# Engineering a nanobody against an HMA domain

Target sequence: MSEQHYFRINGLNDESCVLKIEKALQAKSGVESFEIDFESEMAFIKSELSAEEISRVIDKEGYNAILIPE

Starting nanobody (VHH): QVQLVESGGGSVQAGGSLRLSCAASGQTDSVAAMGWFRQAPGKEREGVAALGRFTGKTYYADSVKGRFTVSLDNAKNTVYLQMNSLKPEDTALYYCAAGKYSGYDRLDPEYYDYWGQGTQVTVSA

Computed backbone of the complex, before any changes:
């Protein structure tokens, strides 16, 4: 069962940052869909994974993902 | 597993208006972005307008800014393209597209997973 999670991602400054995160999320089983907005440094992720699992995917690419409640 | 059906195309004189509709069905909950693309004979498909489903942000090609408006009715899973002040160079086959993943370039067709069959728009001088 998929849930929507909102993250602030520090360091989304250019295309290469966003592309690395896009590739990592697309490769992760359980990630259903996402929208990343580099201007606001926000990611909107629908997934079967927990927020912690998603955060680890983003953190592994060298970025800091902060879960935004609700 | 998303199906897209465009409607609203037709012929109009320069300066006229048309409103395109695109109804989405299937696993629409997984759609993160929707957009409109067009292709004229002998030309490559180009992005026209796009909308982020979670942010509500809209994106437009420079050639249509101020004339075209994209909008979404979430309750109906339908995206619209209002085309005003039409020019002969707007003549093309217009495609609705939807994607599960939306990132940096919202008008790049490679970000879109699902496509309609297109609706013809013809603008006469």
């Amino acid at each position: 069962m998929s849930e929507q999670h909102y993250f602030r991602i520090n360091g989304l400054n250019d295309e290469s940052c966003v592309l690395k995160i896009e590739k990592a999320l697309q490769a992760k089983s359980g990630v259903e869909s996402f929208e990343i907005d580099f201007e606001s440094e926000m990611a909107f992720i629908k997934s079967e994974l927990s927020a912690e699992e998603i955060s680890r995917v983003i953190d592994k690419e060298g970025y800091n993902a902060i879960l935004i409640p609700e | 597993q998303v199906q897209l059906v465009e409607s609203g195309g037709g012929s109009v004189q320069a300066g006229g208006s048309l409103r395109l509709s695109c109804a989405a069905s299937g696993q629409t909950d997984s759609v993160a972005a929707m957009g409109w693309f067009r292709q004229a004979p002998g030309k490559e498909r180009e992005g026209v307008a796009a909308l982020g489903r979670f942010t509500g942000k809209t994106y437009y090609a420079d050639s249509v800014k101020g004339r075209f408006t994209v909008s979404l009715d979430n309750a109906k899973n339908t995206v619209y393209l209002q085309m005003n002040s039409l020019k002969p160079e707007d003549t093309a086959l217009y495609y609705c597209a939807a994607g599960k993943y939306s990132g940096y370039d919202r008008l790049d067709p490679e970000y879109y997973d699902y496509w309609g069959q297109g609706t013809q728009v013809t603008v006469s001088a």

The target was an HMA domain-containing protein from an endosymbiont of Galathealinum brachiosum. The site comprised an acidic strand (E32 to D37), the neighboring F44, and a helix bearing E15, V18, E22 and Q26. The nanobody's CDR3 paired with the strand backbone and reached the helix, while CDR2 lay around target E35.

All structures and outcomes here came from computation, not from measurements of affinity. Residues are numbered sequentially along each chain and belong to the nanobody unless marked as the target's. Each variant was compared with the template, the best design up to that point.

## 1. G103R

G103 in CDR3 only grazed target V18, E22 and I36. The change was predicted to diminish binding. Arginine made little contact with target E22 and Q26, and hydrogen bonds from S102 to target I36 and from Y111 to target E22 disappeared. A long side chain probably disturbed the loop's fit.

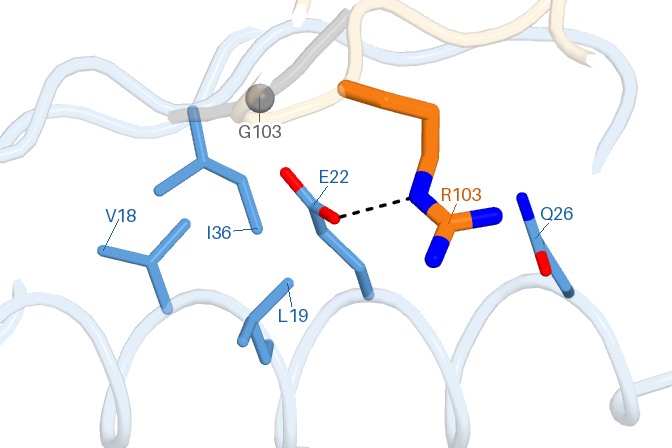
G103R with target V18, E22 and Q26, showing the old side chain in gray, the new in orange and target residues in blue. These views use one predicted model apiece and draw its polar contacts as dashes; the text follows the consensus of the predictions, so the two can differ.

## 2. F54Y/G103I

F54 in CDR2 rested against target Q4, E35 and F44, while G103 made little contact. This variant was a poorer predicted binder. Y54 hydrogen-bonded to target S33 and I103 met target E22 and F34, but the same S102 and Y111 bonds broke. The repetition suggested crowding at 103.

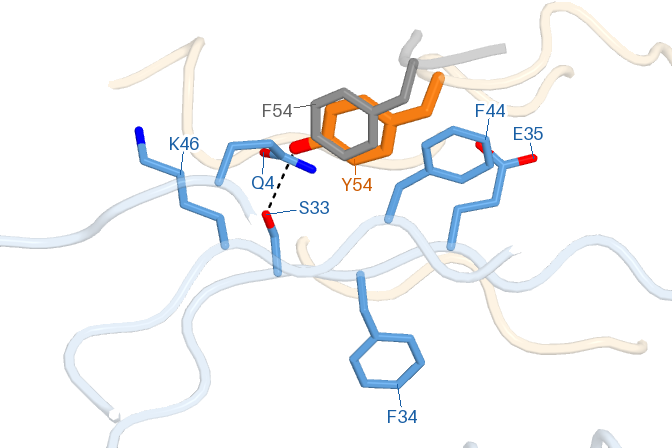
F54Y with target Q4, S33, E35 and F44.

## 3. G52K/Y104F

G52 in CDR2 brushed target E35; Y104 in CDR3 lay against target E15 and made a backbone hydrogen bond with target E22. Together, the changes were predicted to diminish binding. K52 bonded to target I36 and D37, but R106 lost its links to target E35 and I36, perhaps displaced by the lysine. F104 also lost the E22 bond.

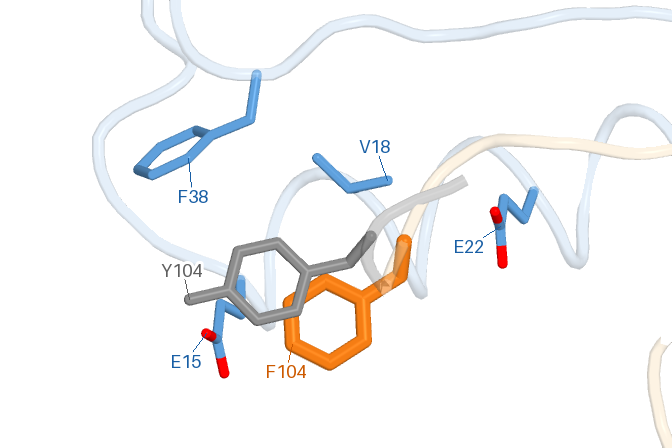
Y104F with target E15, V18, E22 and F38.

## 4. K100Y/Y111K

In CDR3, K100 paired with the backbone of target F34, and Y111 hydrogen-bonded to target E22. The pair was predicted to boost binding and entered the template. Y100 kept the pairing and covered target S33, K111 formed a salt bridge with target E22, and S30 in CDR1 gained bonds to target E32 and S33. The positive charge seemed better placed, although either change could have been responsible.

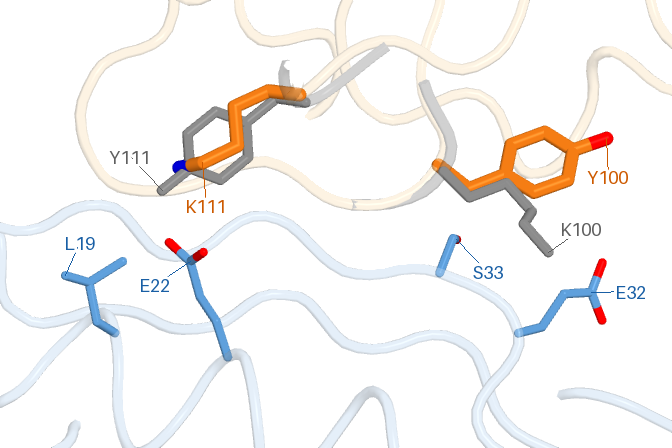
K100Y/Y111K with target L19, E22, E32 and S33.

## 5. A32F/G52L

A32 in CDR1 and G52 both sat at the edge of contact with target E35. The variant was a far poorer predicted binder, and no reliable arrangement of the complex emerged. Larger side chains may have kept the loops from approaching the strand.

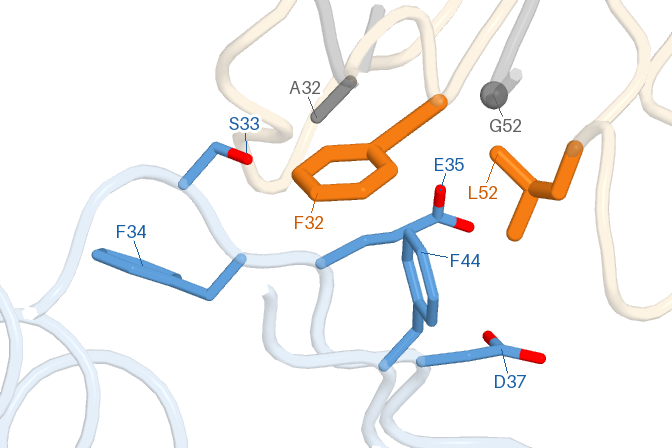
A32F/G52L with target F34, E35 and F44.

## 6. F54W/T55I

F54 and T55 both touched target E35 and F44, and T55 also hydrogen-bonded to the E35 side chain. Predicted binding was essentially unchanged, so the template stayed. W54 reached target F34 and K46, and I55 reached target M42 and A43. Losing the threonine's hydrogen bond and K57's salt bridge with target D37 may have offset the broader packing.

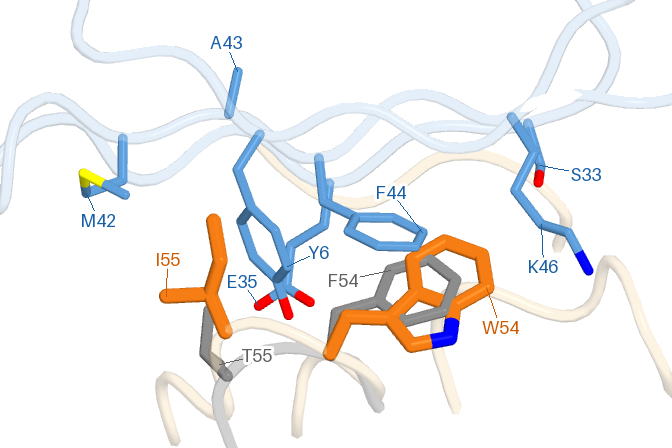
F54W/T55I with target E35, M42, F44 and K46.

## 7. Y59L/Y104P

Y59 in CDR2 grazed target D37, while Y104 lay on target E15 and V18 and bonded to target E22. A poorer predicted binder resulted. L59 made no lasting contact. P104 added packing with target L19 but lost the E22 bond, as expected for a residue without a backbone NH. D105 also approached target E22, probably adding repulsion.

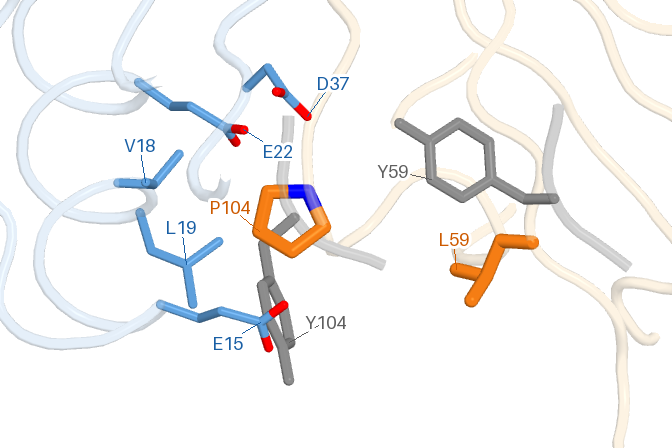
Y59L/Y104P with target V18, L19, E22 and D37.

## 8. Y101K/Y104R

Y101 in CDR3 covered target Q26, S33 and F34, and Y104 lay along the target helix. These changes were predicted to diminish binding. K101 lost contact with target S33, while R104 kept the tyrosine's contacts and added target L19. Neither formed a salt bridge, so the flexible, charged chains may have been buried without compensation.

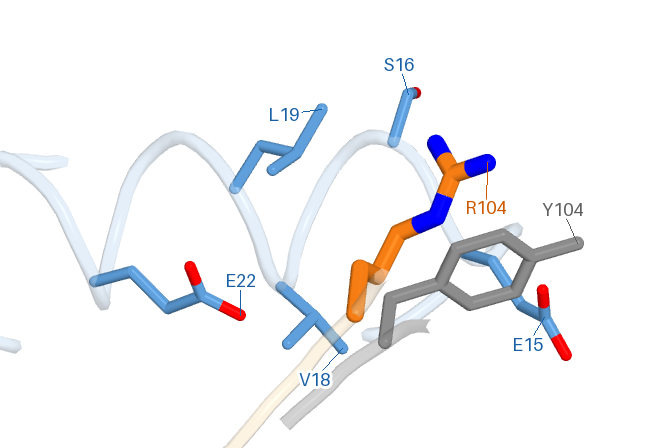
Y104R with target E15, V18, L19 and E22.

## 9. F54L/Y101H

F54 leaned on target E35 and F44, and Y101 on target Q26, S33 and F34. The variant proved a poorer predicted binder. L54 kept its partners; H101 hydrogen-bonded to target Q26 but left target S33, and R53 lost its backbone bond with target E35. Smaller side chains may have packed less fully, though neither was tested alone.

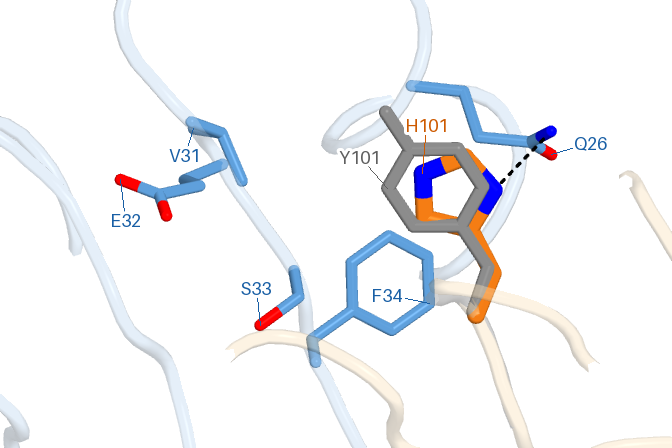
Y101H with target Q26, S33 and F34.

## 10. R53L/Y59P

R53 in CDR2 made a backbone hydrogen bond with target E35, and Y59 scarcely reached target D37. The changes left predicted binding about level and were not retained. L53 preserved the bond, while P59 made no lasting contact. Neither original side chain appeared essential.

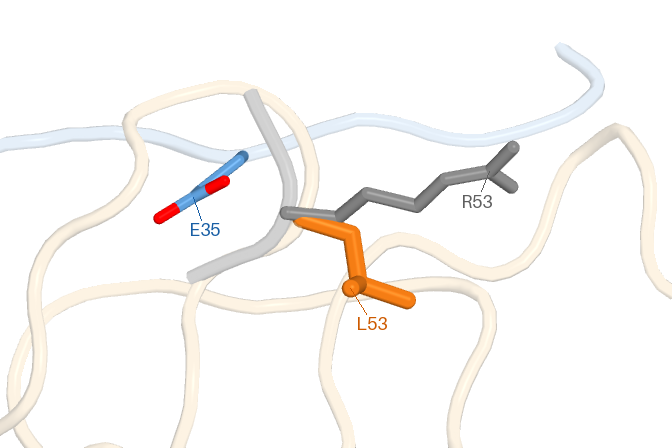
R53L with target E35.

## 11. Y101I

Y101 spanned target Q26, S33 and F34. Isoleucine made little difference to predicted binding, and the template kept tyrosine. I101 touched target E22, Q26 and F34, suggesting that nonpolar bulk could substitute for the ring. R106 lost its salt bridge with target E35 at no evident net cost.

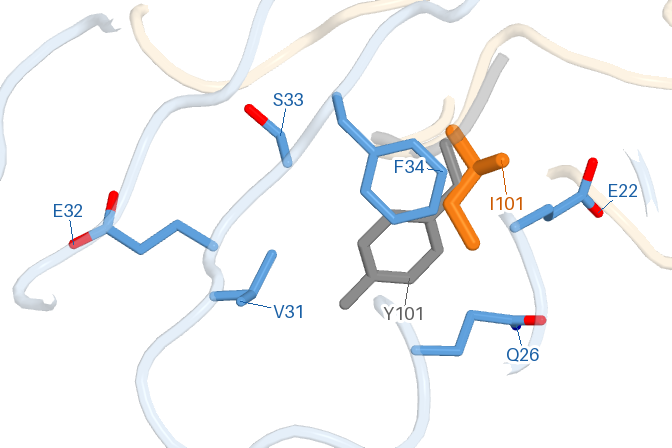
Y101I with target E22, Q26, S33 and F34.

## 12. F54H/T55S

F54 and T55 packed against target E35 and F44, with hydrogen bonds to the glutamate. This variant was a better predicted binder and became the template. H54 kept the phenylalanine's contacts, and S55 kept the hydrogen bonds while packing only against target D37. With no new interaction evident, the contacts did not explain the gain.

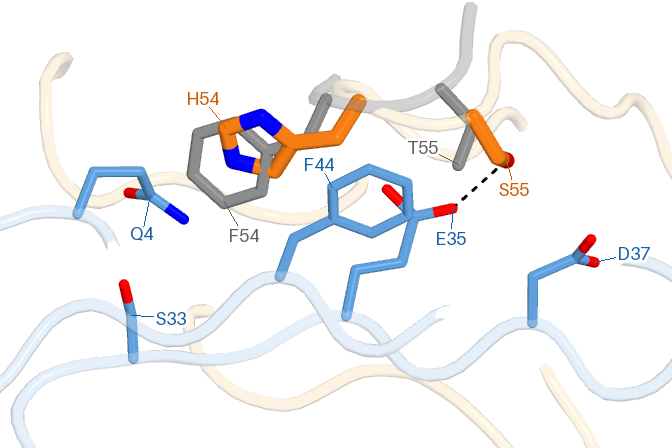
F54H/T55S with target E35, D37 and F44.

## 13. A32L/G103N

A32 now rested on target E35, while G103 still skimmed target V18, E22 and I36. The combination was predicted to diminish binding severely, and the complex could not be modelled reliably. As in earlier variants that enlarged these positions, lack of room was a plausible cause.

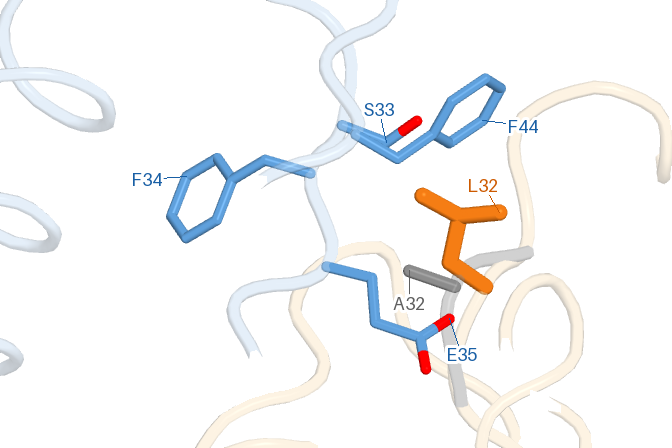
A32L with target F34, E35 and F44.

## 14. S102L

S102 in CDR3 paired with the backbone of target F34 and I36 and touched target E35. Leucine was predicted to boost binding and joined the template. It kept those contacts, while H54, S55 and K57 gained packing with target Q4, F44 and D37, respectively. Although K57's salt bridge with target E39 was lost, leucine probably covered the glutamate's hydrocarbon stem better and helped seat CDR2.

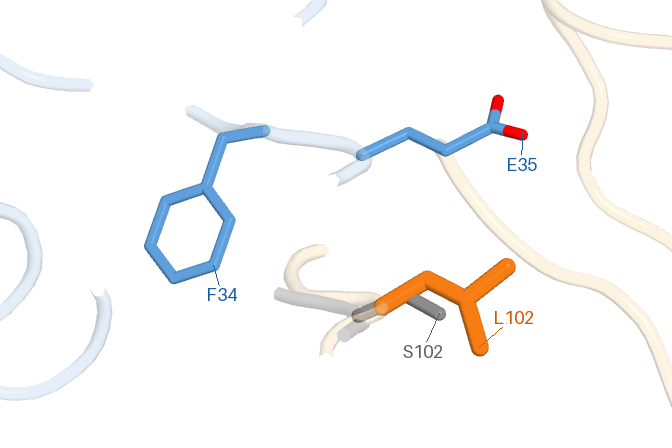
S102L with target F34 and E35.

## 15. H54D/L102I

H54 touched target Q4, E35 and F44, and L102 paired with the target strand. The result was a much poorer predicted binder. The nanobody shifted, and neither new residue held a stable contact. Aspartate may have been repelled by target E35, or isoleucine's branch near the backbone may have hindered pairing.

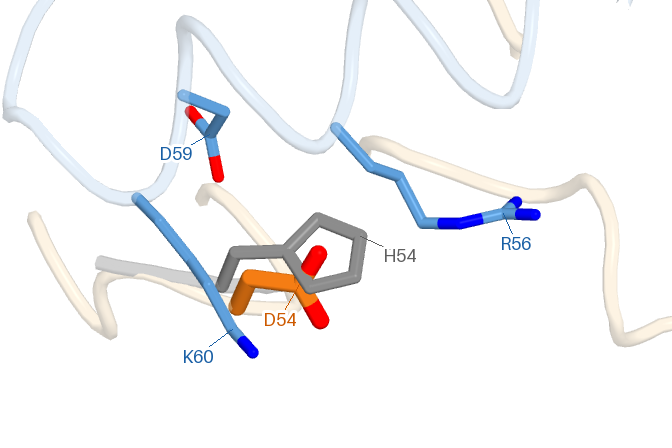
H54D with target R56, D59 and K60, the old binder laid onto the new pose.

## 16. H54F/S55T

H54 and S55 both bonded to target E35 and touched target F44. Restoring the original residues left predicted binding about the same, and the template stood. F54 added contact with target F34, and T55 kept the hydrogen bonds. The advantage seen in variant 12 may therefore have depended on having serine at 102.

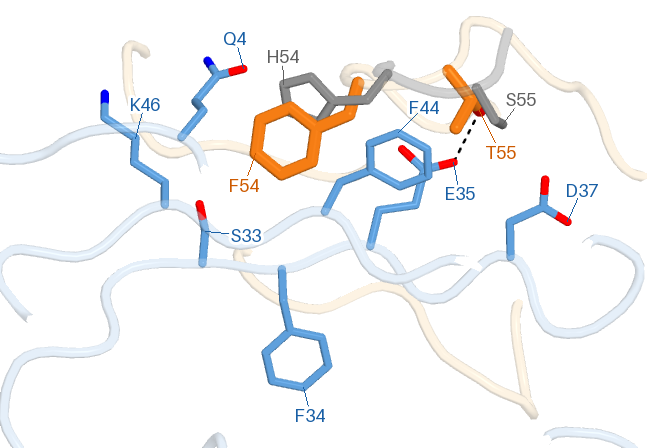
H54F/S55T with target Q4, F34, E35 and F44.

## 17. Y104H/R106A

Y104 covered target E15, V18 and F38. R106 in CDR3 touched target F38, bonded to the backbone of target I36 and formed a salt bridge with target E39. The changes were predicted to diminish binding sharply. H104 moved toward target L19 and E22, gaining a hydrogen bond to the latter, while A106 made no lasting contact. Losing both the packing around target F38 and a positive charge was the likely cost.

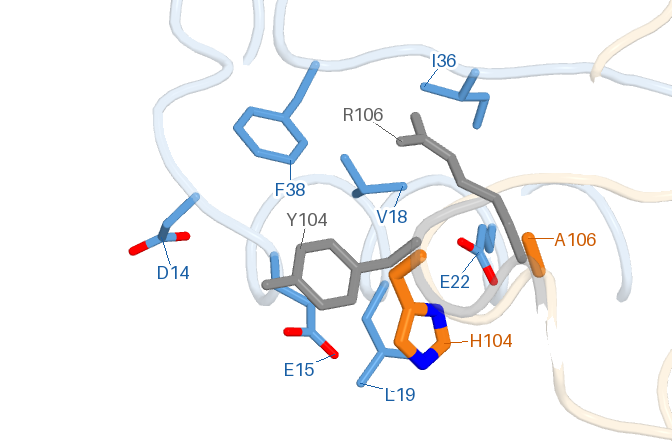
Y104H/R106A with target E15, V18, E22, I36 and F38.

## The final design

Variant 14 was the best overall and a far better predicted binder than the starting nanobody, with a confidently modelled interface. It carried F54H/T55S/K100Y/S102L/Y111K.

Final sequence: QVQLVESGGGSVQAGGSLRLSCAASGQTDSVAAMGWFRQAPGKEREGVAALGRHSGKTYYADSVKGRFTVSLDNAKNTVYLQMNSLKPEDTALYYCAAGYYLGYDRLDPEKYDYWGQGTQVTVSA

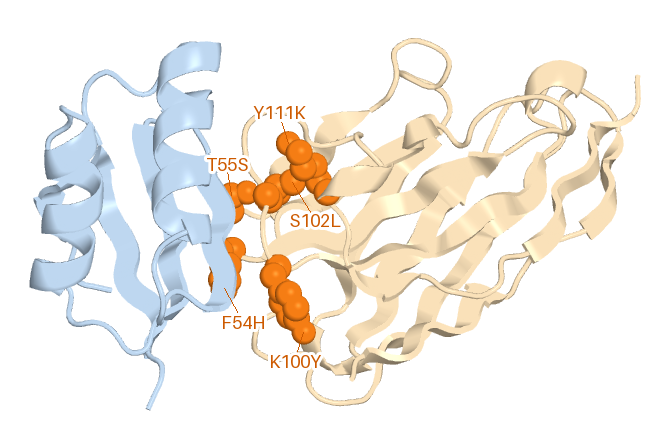
The final complex, with the target in pale blue, the nanobody in pale orange and side chains that differ from the start as orange spheres.

## What the target wants from a binder

The predictions favored an interface built on backbone pairing between positions 100 and 102 and target F34 and I36, with leucine preferred over serine at 102. Around that pairing, they favored tyrosine or isoleucine at 101, tyrosine at 104 against the target helix, histidine or phenylalanine at 54 over target F44, and serine or threonine at 55 to hydrogen-bond with target E35. In the best model, K57, R106 and K111 formed salt bridges with target D37, E39 and E22, respectively.

The predictions disfavored enlarging A32, G52 or G103, replacing Y104, and adding positive charge without an acidic partner. Negative charge near target E35 also looked risky. Most of these changes were tested in pairs, so their individual effects remained inferences.